Side-chain recognition between a minibinder and the flagellar protein FliL

The surface of FliL covered by the binder comprised an exposed strand, neighbouring loops and the face of a helix on which charged and nonpolar side chains lay together. The target came from Gammaproteobacteria, and the binder was a helical protein of 74 residues. All structures and binding outcomes here were predicted by computation, and none was measured.

Target sequence: MSLMMSLSNKPRTFALLLLCSVMSSISYAEEDEKPIPAYVELKPNFVVNHIGNESQLKYIKTSISIRTDETKKELIEANMPLVRDAIVMFLSSRTTEQVTGAIAREKTRADAAIAVNTALEEETGTTPVQDILFASFVTQ

Starting binder sequence: DQQRFIEEFFRRHPEFAGFPNERVLLNLLSIFYGAEDDEEAALREARALFEWFKRRYGLPESFFDAFLALFREQ

Modelled complex:
Amino acid sequence: MSLMMSLSNKPRTFALLLLCSVMSSISYAEEDEKPIPAYVELKPNFVVNHIGNESQLKYIKTSISIRTDETKKELIEANMPLVRDAIVMFLSSRTTEQVTGAIAREKTRADAAIAVNTALEEETGTTPVQDILFASFVTQ
Amino acid sequence: DQQRFIEEFFRRHPEFAGFPNERVLLNLLSIFYGAEDDEEAALREARALFEWFKRRYGLPESFFDAFLALFREQ
């Protein structure tokens, strides 16, 4: 006599295998969605003339870093000339009022992030800049 | 001084006059002034930037040579 197990009792084993499969897929997808913060330092520093007063040349000297995430850092680094050009053009178009005082500099910092993201979106289809940091900001 | 450099550059090299070449000069000058403590880093970054501009706008290599020659006179 054979102790053959009934085929009708295997649904529980099959269901456990399906659950393991689904759990693996879900776990993999969620792990890739949690970005770790990253920073890109832009060297050399920037020296850019800007729209000053009517009779004097004015310049901005600043150290710039970009806050992003680990999944986008290489994209920014691969496009460094584009990023630098966007910043140079942005800073060169600032007026003295836009770069003087804490409130104006905060808006200028926010607008710089937009300008860089606009340039990167045209080239790469993404907007990877979360923030722009002026580590030093000296005018004149 | 940036403006004087740009004016002198196009005076010596009228073949380079026009858009986008002033934009290129502004970028190169920003790099060299920004890297005051490391000329080799300035040259490396300026080369990378210029290669990007060459692909985008079709600038000749002689543009970069002319920039360096004038910058080193100043």

Binder helix 2 lay across the target's strand and helix, while helix 3 reached from target Pro44 to Glu123. Substitutions always refer to the binder. Each mutant was made from, and compared with, the working design, the best obtained up to that point.

(1) The predicted outcome for N27L, E36V and E45R together was a large loss. Binder Asn27 had hydrogen-bonded to target Asp85, Glu36 had formed a salt bridge with target Lys61, and Glu45 had rested against target Pro44. The mutant could not be placed reliably. Leucine and valine cannot supply those polar bonds, although no single substitution could be blamed.

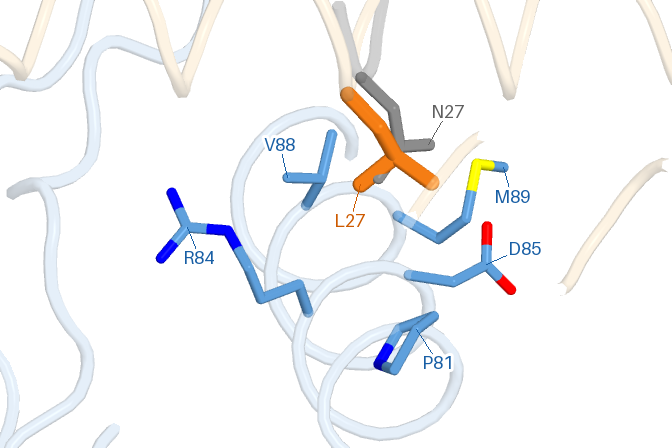
N27L near target Asp85, Val88 and Met89, with the old side chain gray, the new one orange and target residues blue. These views use one predicted model apiece and draw its polar contacts as dashes; a bond that most other predictions lack is treated as absent in the text.

(2) With F53L, computed affinity worsened greatly. Phe53, in binder helix 3, had lain against target Asp85, and the mutant had no dependable binding geometry. Leucine is also nonpolar, so the size or flat shape of the ring probably mattered.

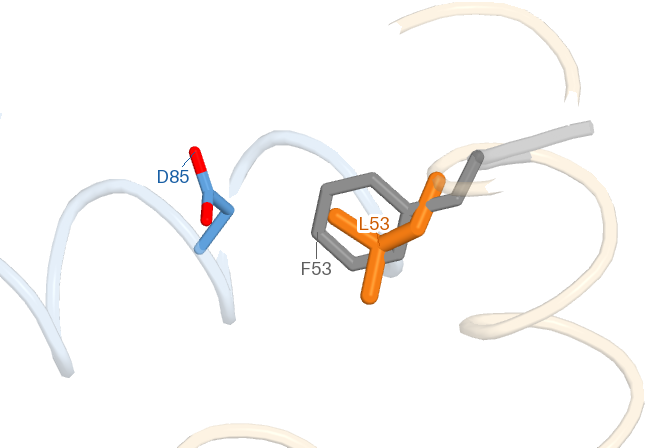
F53L beside target Asp85.

(3) The R23N mutant was predicted to underperform the working design by a wide margin. In binder helix 2, Arg23 had formed a salt bridge with target Asp85 and touched Met89. Asparagine still reached both, but offered Asp85 only a neutral hydrogen bond, and binder Leu26 lost contact with Met89. The acidic site appeared to prefer a charged partner.

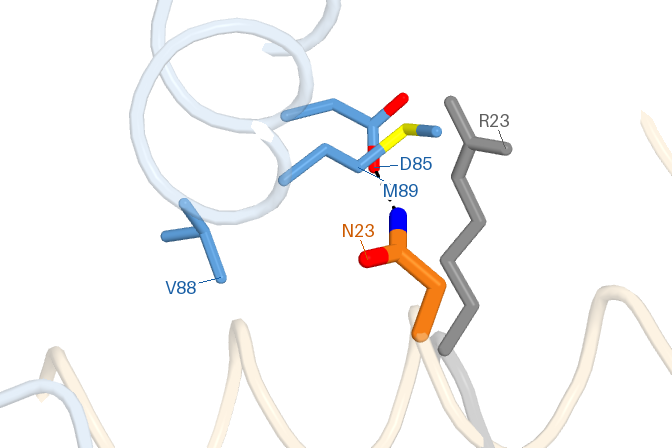
R23N with target Asp85, Val88 and Met89.

(4) Carrying N27E, the binder was expected to bind far worse. Its Asn27 had touched target Val88 and hydrogen-bonded to Asp85, whereas the mutant's position was uncertain. Glutamate would replace a hydrogen-bond donor with a negative charge beside another, a plausible source of repulsion.

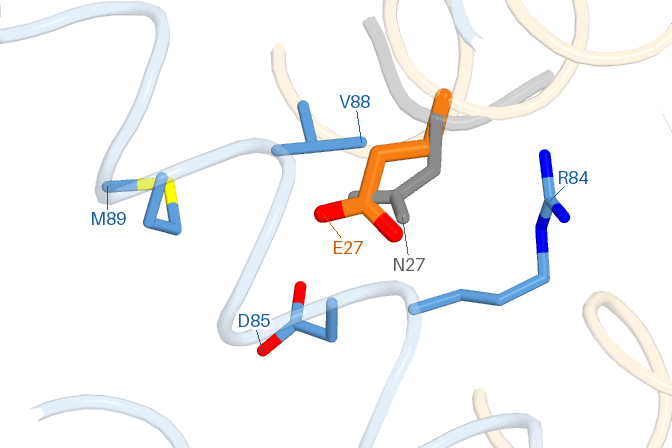
N27E among target Arg84, Asp85, Val88 and Met89.

(5) According to the model, R23K, I31Y and W52F together probably lowered affinity sharply. Binder Arg23 had paired with target Asp85, Ile31 had met Pro44, and Trp52 had covered Pro81, Leu82 and Asp85. No trustworthy complex emerged. Lysine keeps the charge but lacks arginine's forked bonding group, and the other substitutions altered bulk; their effects could not be separated.

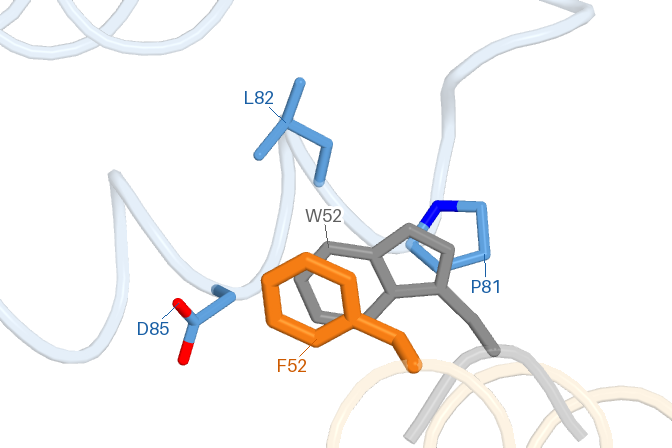
W52F near target Pro81, Leu82 and Asp85.

(6) For S30I, the computed result was a loss. Ser30 of binder helix 2 had hydrogen-bonded to the backbone of target Val47; isoleucine instead pressed against Phe46 and Val88. Nearby, binder Leu26 shifted from target Met89 to Val88, Asn27 left Val88, Trp52 left Asp85, and Phe53 gained Pro81. The added nonpolar contact apparently did not repay the lost bond and the rearrangement.

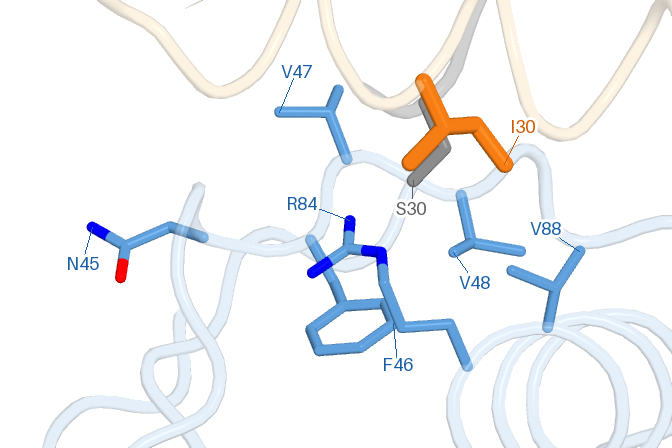
S30I with target Phe46, Val47 and Val88.

(7) With Y33E, predicted affinity improved. Both tyrosine and glutamate, at this position in binder helix 2, leaned on target Val47, so their contacts did not explain the gain. The mutant became the working design. In its model, binder Gln2 also hydrogen-bonded to the target backbone at Val47 and Asn49.

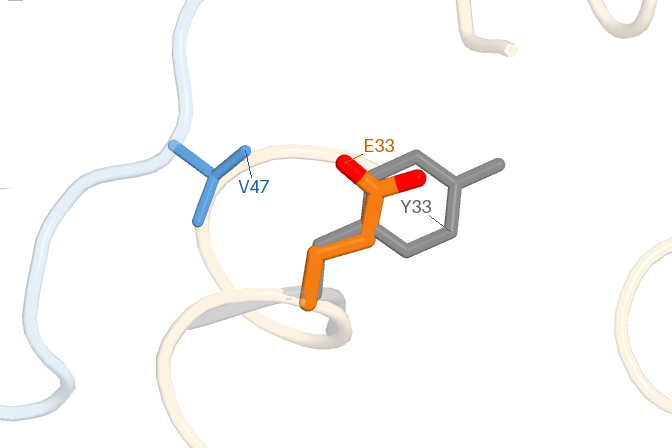
Y33E beside target Val47.

(8) The mutant combining Q2A, N27S and W52F fell far short of the working design in the prediction. Alanine could not make binder Gln2's bonds to the target strand, serine shortened the side chain bonded to target Asp85, and phenylalanine reduced the ring over Pro81 and Leu82. The complex was too uncertain to show which mattered.

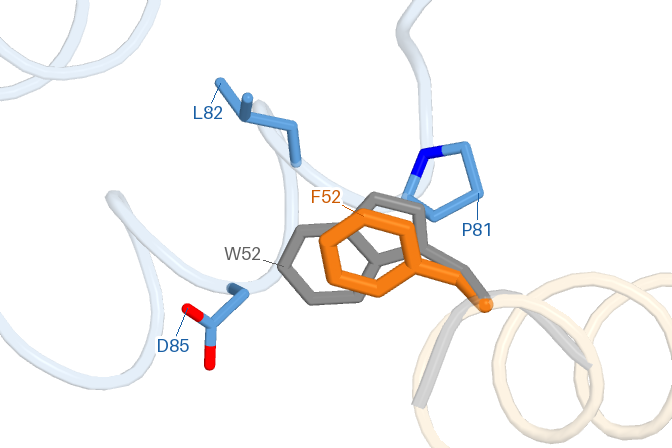
W52F near target Pro81, Leu82 and Asp85, with the mutant laid onto the earlier design's pose.

(9) Bearing L26V, E33K and A35L, the binder was modelled as binding much worse. In helix 2, residue 26 exchanged target Met89 for Val88, while Lys33 stayed on Val47 and Leu35 on Pro44. Binder Gln2 lost its bond to the Val47 backbone. The charge reversal or either change in size could have contributed.

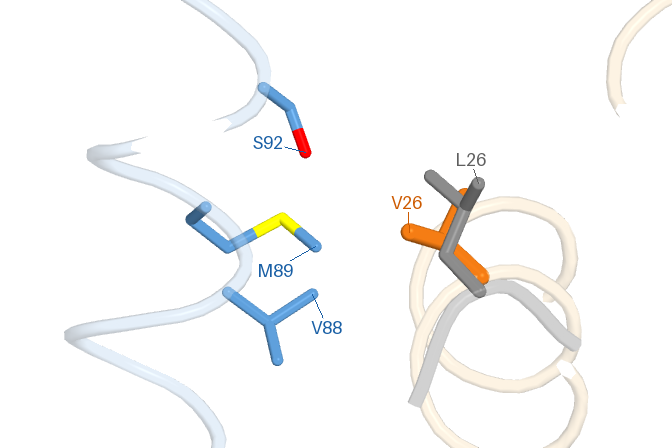
L26V with target Val88, Met89 and Ser92.

(10) By the model's estimate, W52L probably reduced affinity greatly. Binder Trp52 had spanned target Pro81, Leu82 and Asp85, but leucine reached only Pro81. A broad aromatic face seemed better suited to covering this end of the target helix.

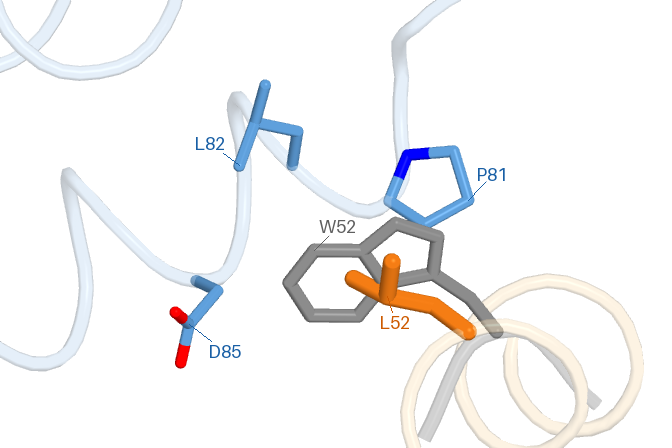
W52L with target Pro81, Leu82 and Asp85.

(11) Against the working design, Q2A, N27A and L49Q amounted to a predicted loss. Binder Ala2 still touched target Asn49 but made no backbone bonds, and Ala27 gave up Asp85 and only grazed Val88. Gln49 kept leucine's contact with target Pro81 and added a hydrogen bond to its backbone. Binder Ile6 gained target Ile51, Leu26 moved from Met89 to Asn49, and Glu33 bonded to Asn49. These additions apparently failed to offset the missing bonds.

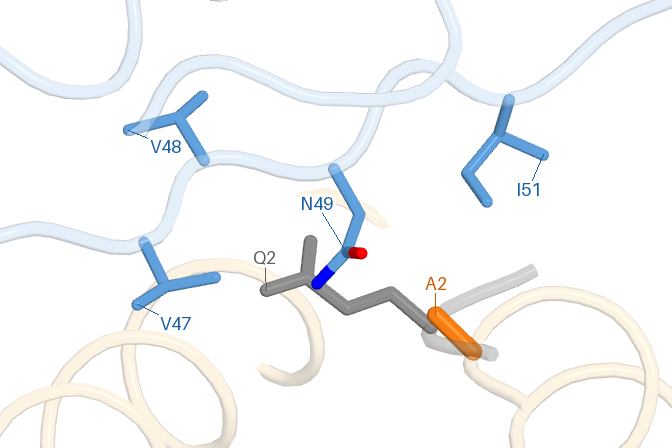
Q2A beside target Val47, Val48, Asn49 and Ile51.

(12) With N27A alone, modelled affinity dropped steeply, and the binder could not be positioned with confidence. Alanine cannot make Asn27's hydrogen bond to target Asp85, which suggested that this bond was important. The loss had been milder in mutant 11, so the accompanying substitutions there may have compensated in part.

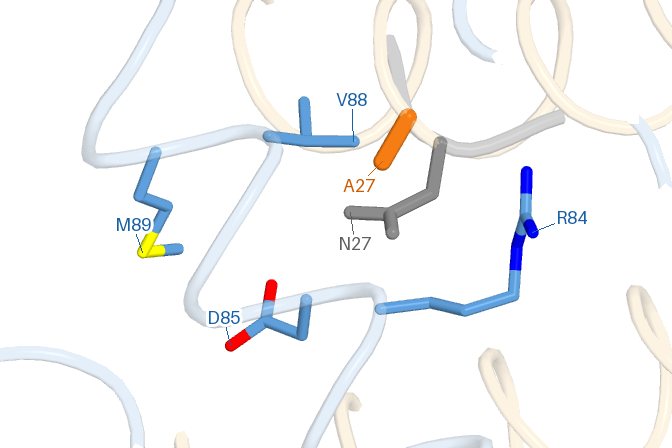
N27A among target Arg84, Asp85, Val88 and Met89.

(13) The F64Y mutant was predicted to perform about like the working design. Neither ring, in binder helix 4, made lasting contact with the target, consistent with the added hydroxyl having little effect. The substitution was not retained.

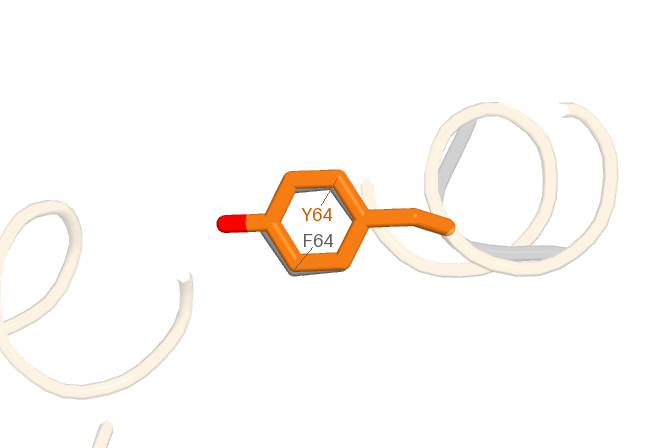
F64Y, with no target residue close enough to be drawn.

(14) With R23H in place, the binder was computed to bind far less well. Histidine kept contact with target Met89 but lost the salt bridge to Asp85. Like asparagine, it is shorter than arginine and largely uncharged, again suggesting a need for reach and positive charge.

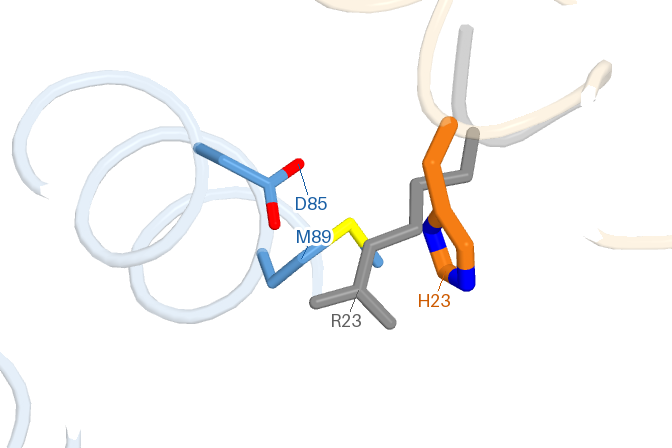
R23H with target Asp85 and Met89.

(15) The model indicated that Q2S, E45L and F53W probably weakened binding severely. Binder Ser2 touched target Asn49 without bonding to the strand backbone, and Trp53 no longer held contact with Asp85. Leu45 added target Arg84 to its Pro44 contact, and binder Glu33 bonded to Asn49. The losses at positions 2 and 53 were plausible causes, though neither was isolated.

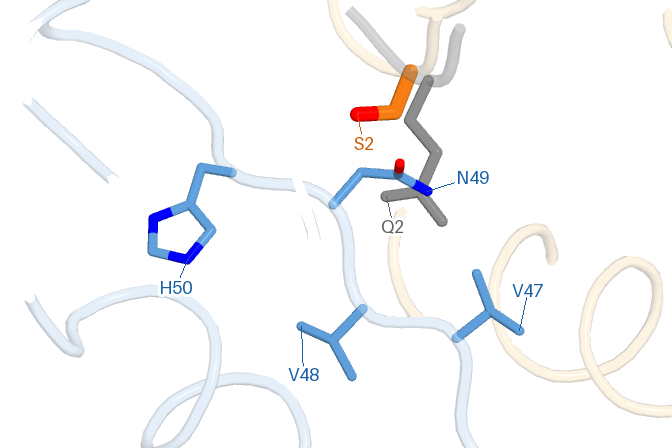
Q2S beside target Val47, Val48, Asn49 and His50.

(16) The outcome computed for A35I was a large loss. Ala35, in binder helix 2, had sat against target Pro44, and the mutant found no reliable placement. Together with the leucine of mutant 9, this suggested little room for a bulky side chain.

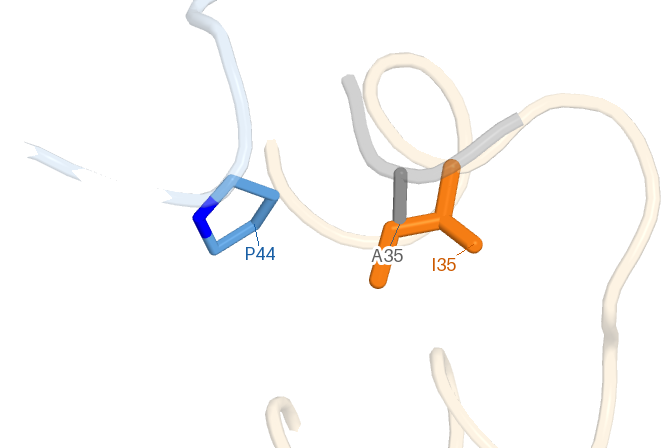
A35I beside target Pro44.

(17) With A41L, L49Q and W52F, all in helix 3, expected affinity improved. Leu41 reached target Pro44, which alanine had not steadily touched. Gln49 added a hydrogen bond to the Pro81 backbone, and Phe52 kept Pro81 and Leu82 while releasing Asp85. The new contacts plausibly helped, but the credit belonged to the set, since L49Q and W52F had each appeared in poorer combinations. All three joined Y33E in the working design.

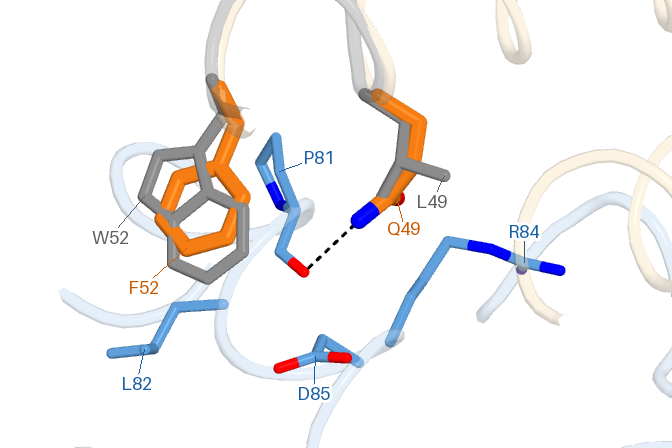
W52F and L49Q with target Pro81, Leu82, Arg84 and Asp85.

(18) The mutant with E33Y, Q49L and F53H was predicted to underperform the working design. Binder Tyr33 still met target Val47 and His53 still met Asp85, while Leu49 touched Pro81 without the backbone bond. That missing bond, the reversal of the earlier gain at position 33, or the more polar ring at 53 could each have contributed.

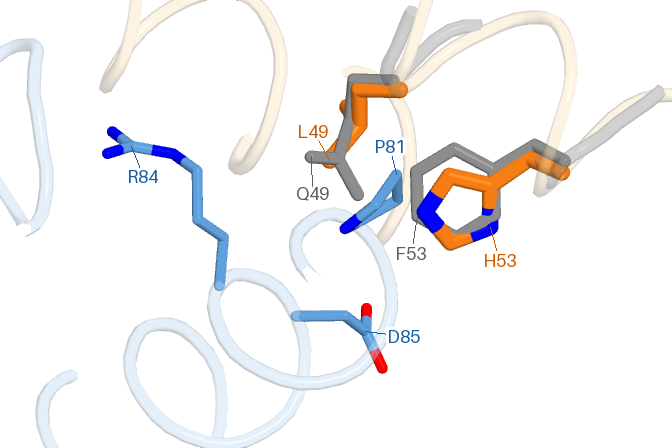
Q49L and F53H near target Pro81, Arg84 and Asp85.

(19) Carrying Q3N, N27Q and A48L, the binder was expected to bind much worse. Binder Gln3 had rested on target Leu57, which asparagine only brushed, and residue 48 remained marginal to Pro81. Gln27 kept target Val88 but lost the bond to Asp85. Binder Phe52 gained Asp85, while Arg56 lost its salt bridge to target Glu123. The lost polar bonds offered a likely explanation, without singling out a substitution.

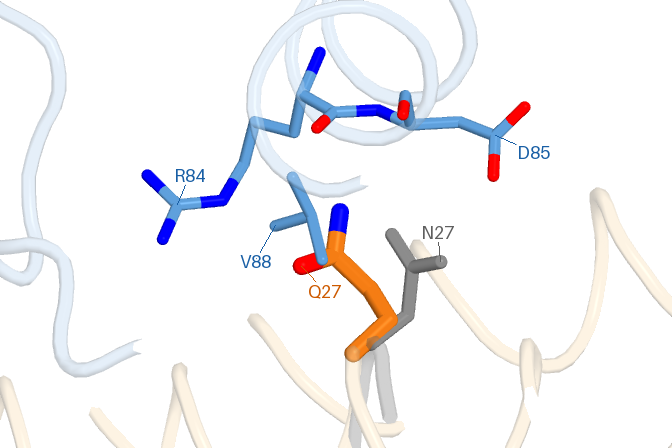
N27Q with target Arg84, Asp85 and Val88.

The best design overall was mutant 17, which carried Y33E, A41L, L49Q and W52F. It was predicted to bind better than the starting binder, and its interface was modelled with confidence.

Final binder sequence: DQQRFIEEFFRRHPEFAGFPNERVLLNLLSIFEGAEDDEELALREARAQFEFFKRRYGLPESFFDAFLALFREQ

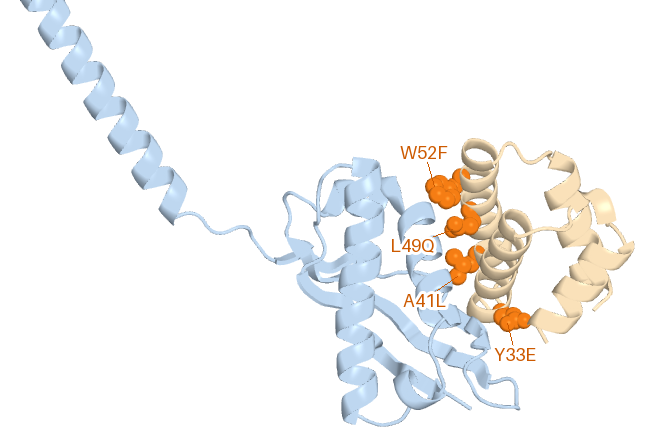
The final complex, with the target pale blue, the binder pale orange and side chains differing from the start as orange spheres.

The predictions favored, above all, a binder that satisfied target Asp85, with a long, positive arginine at 23, a short amide donor in Asn27 and the ring of Phe53 alongside. Every mutant altering one of these fared worse. Along the target strand, they favored the small hydroxyl of binder Ser30 for backbone bonding, glutamate over tyrosine at 33 and, less certainly, Gln2.

At target Pro81 and Leu82, the preferred arrangement was an aromatic residue at binder position 52 with a hydrogen-bonding glutamine at 49. Target Pro44 was best covered by a small Ala35 with Ile31, Leu41 and Glu45, although Leu41, Gln49 and Phe52 were supported only as a group. The salt bridges from binder Glu36 to target Lys61 and from Arg56 to Glu123 remained in the best design but were never tested alone. The changes to avoid, on these predictions, were an acid facing Asp85, leucine in place of the rings at 52 or 53, and added bulk at 30 or 35.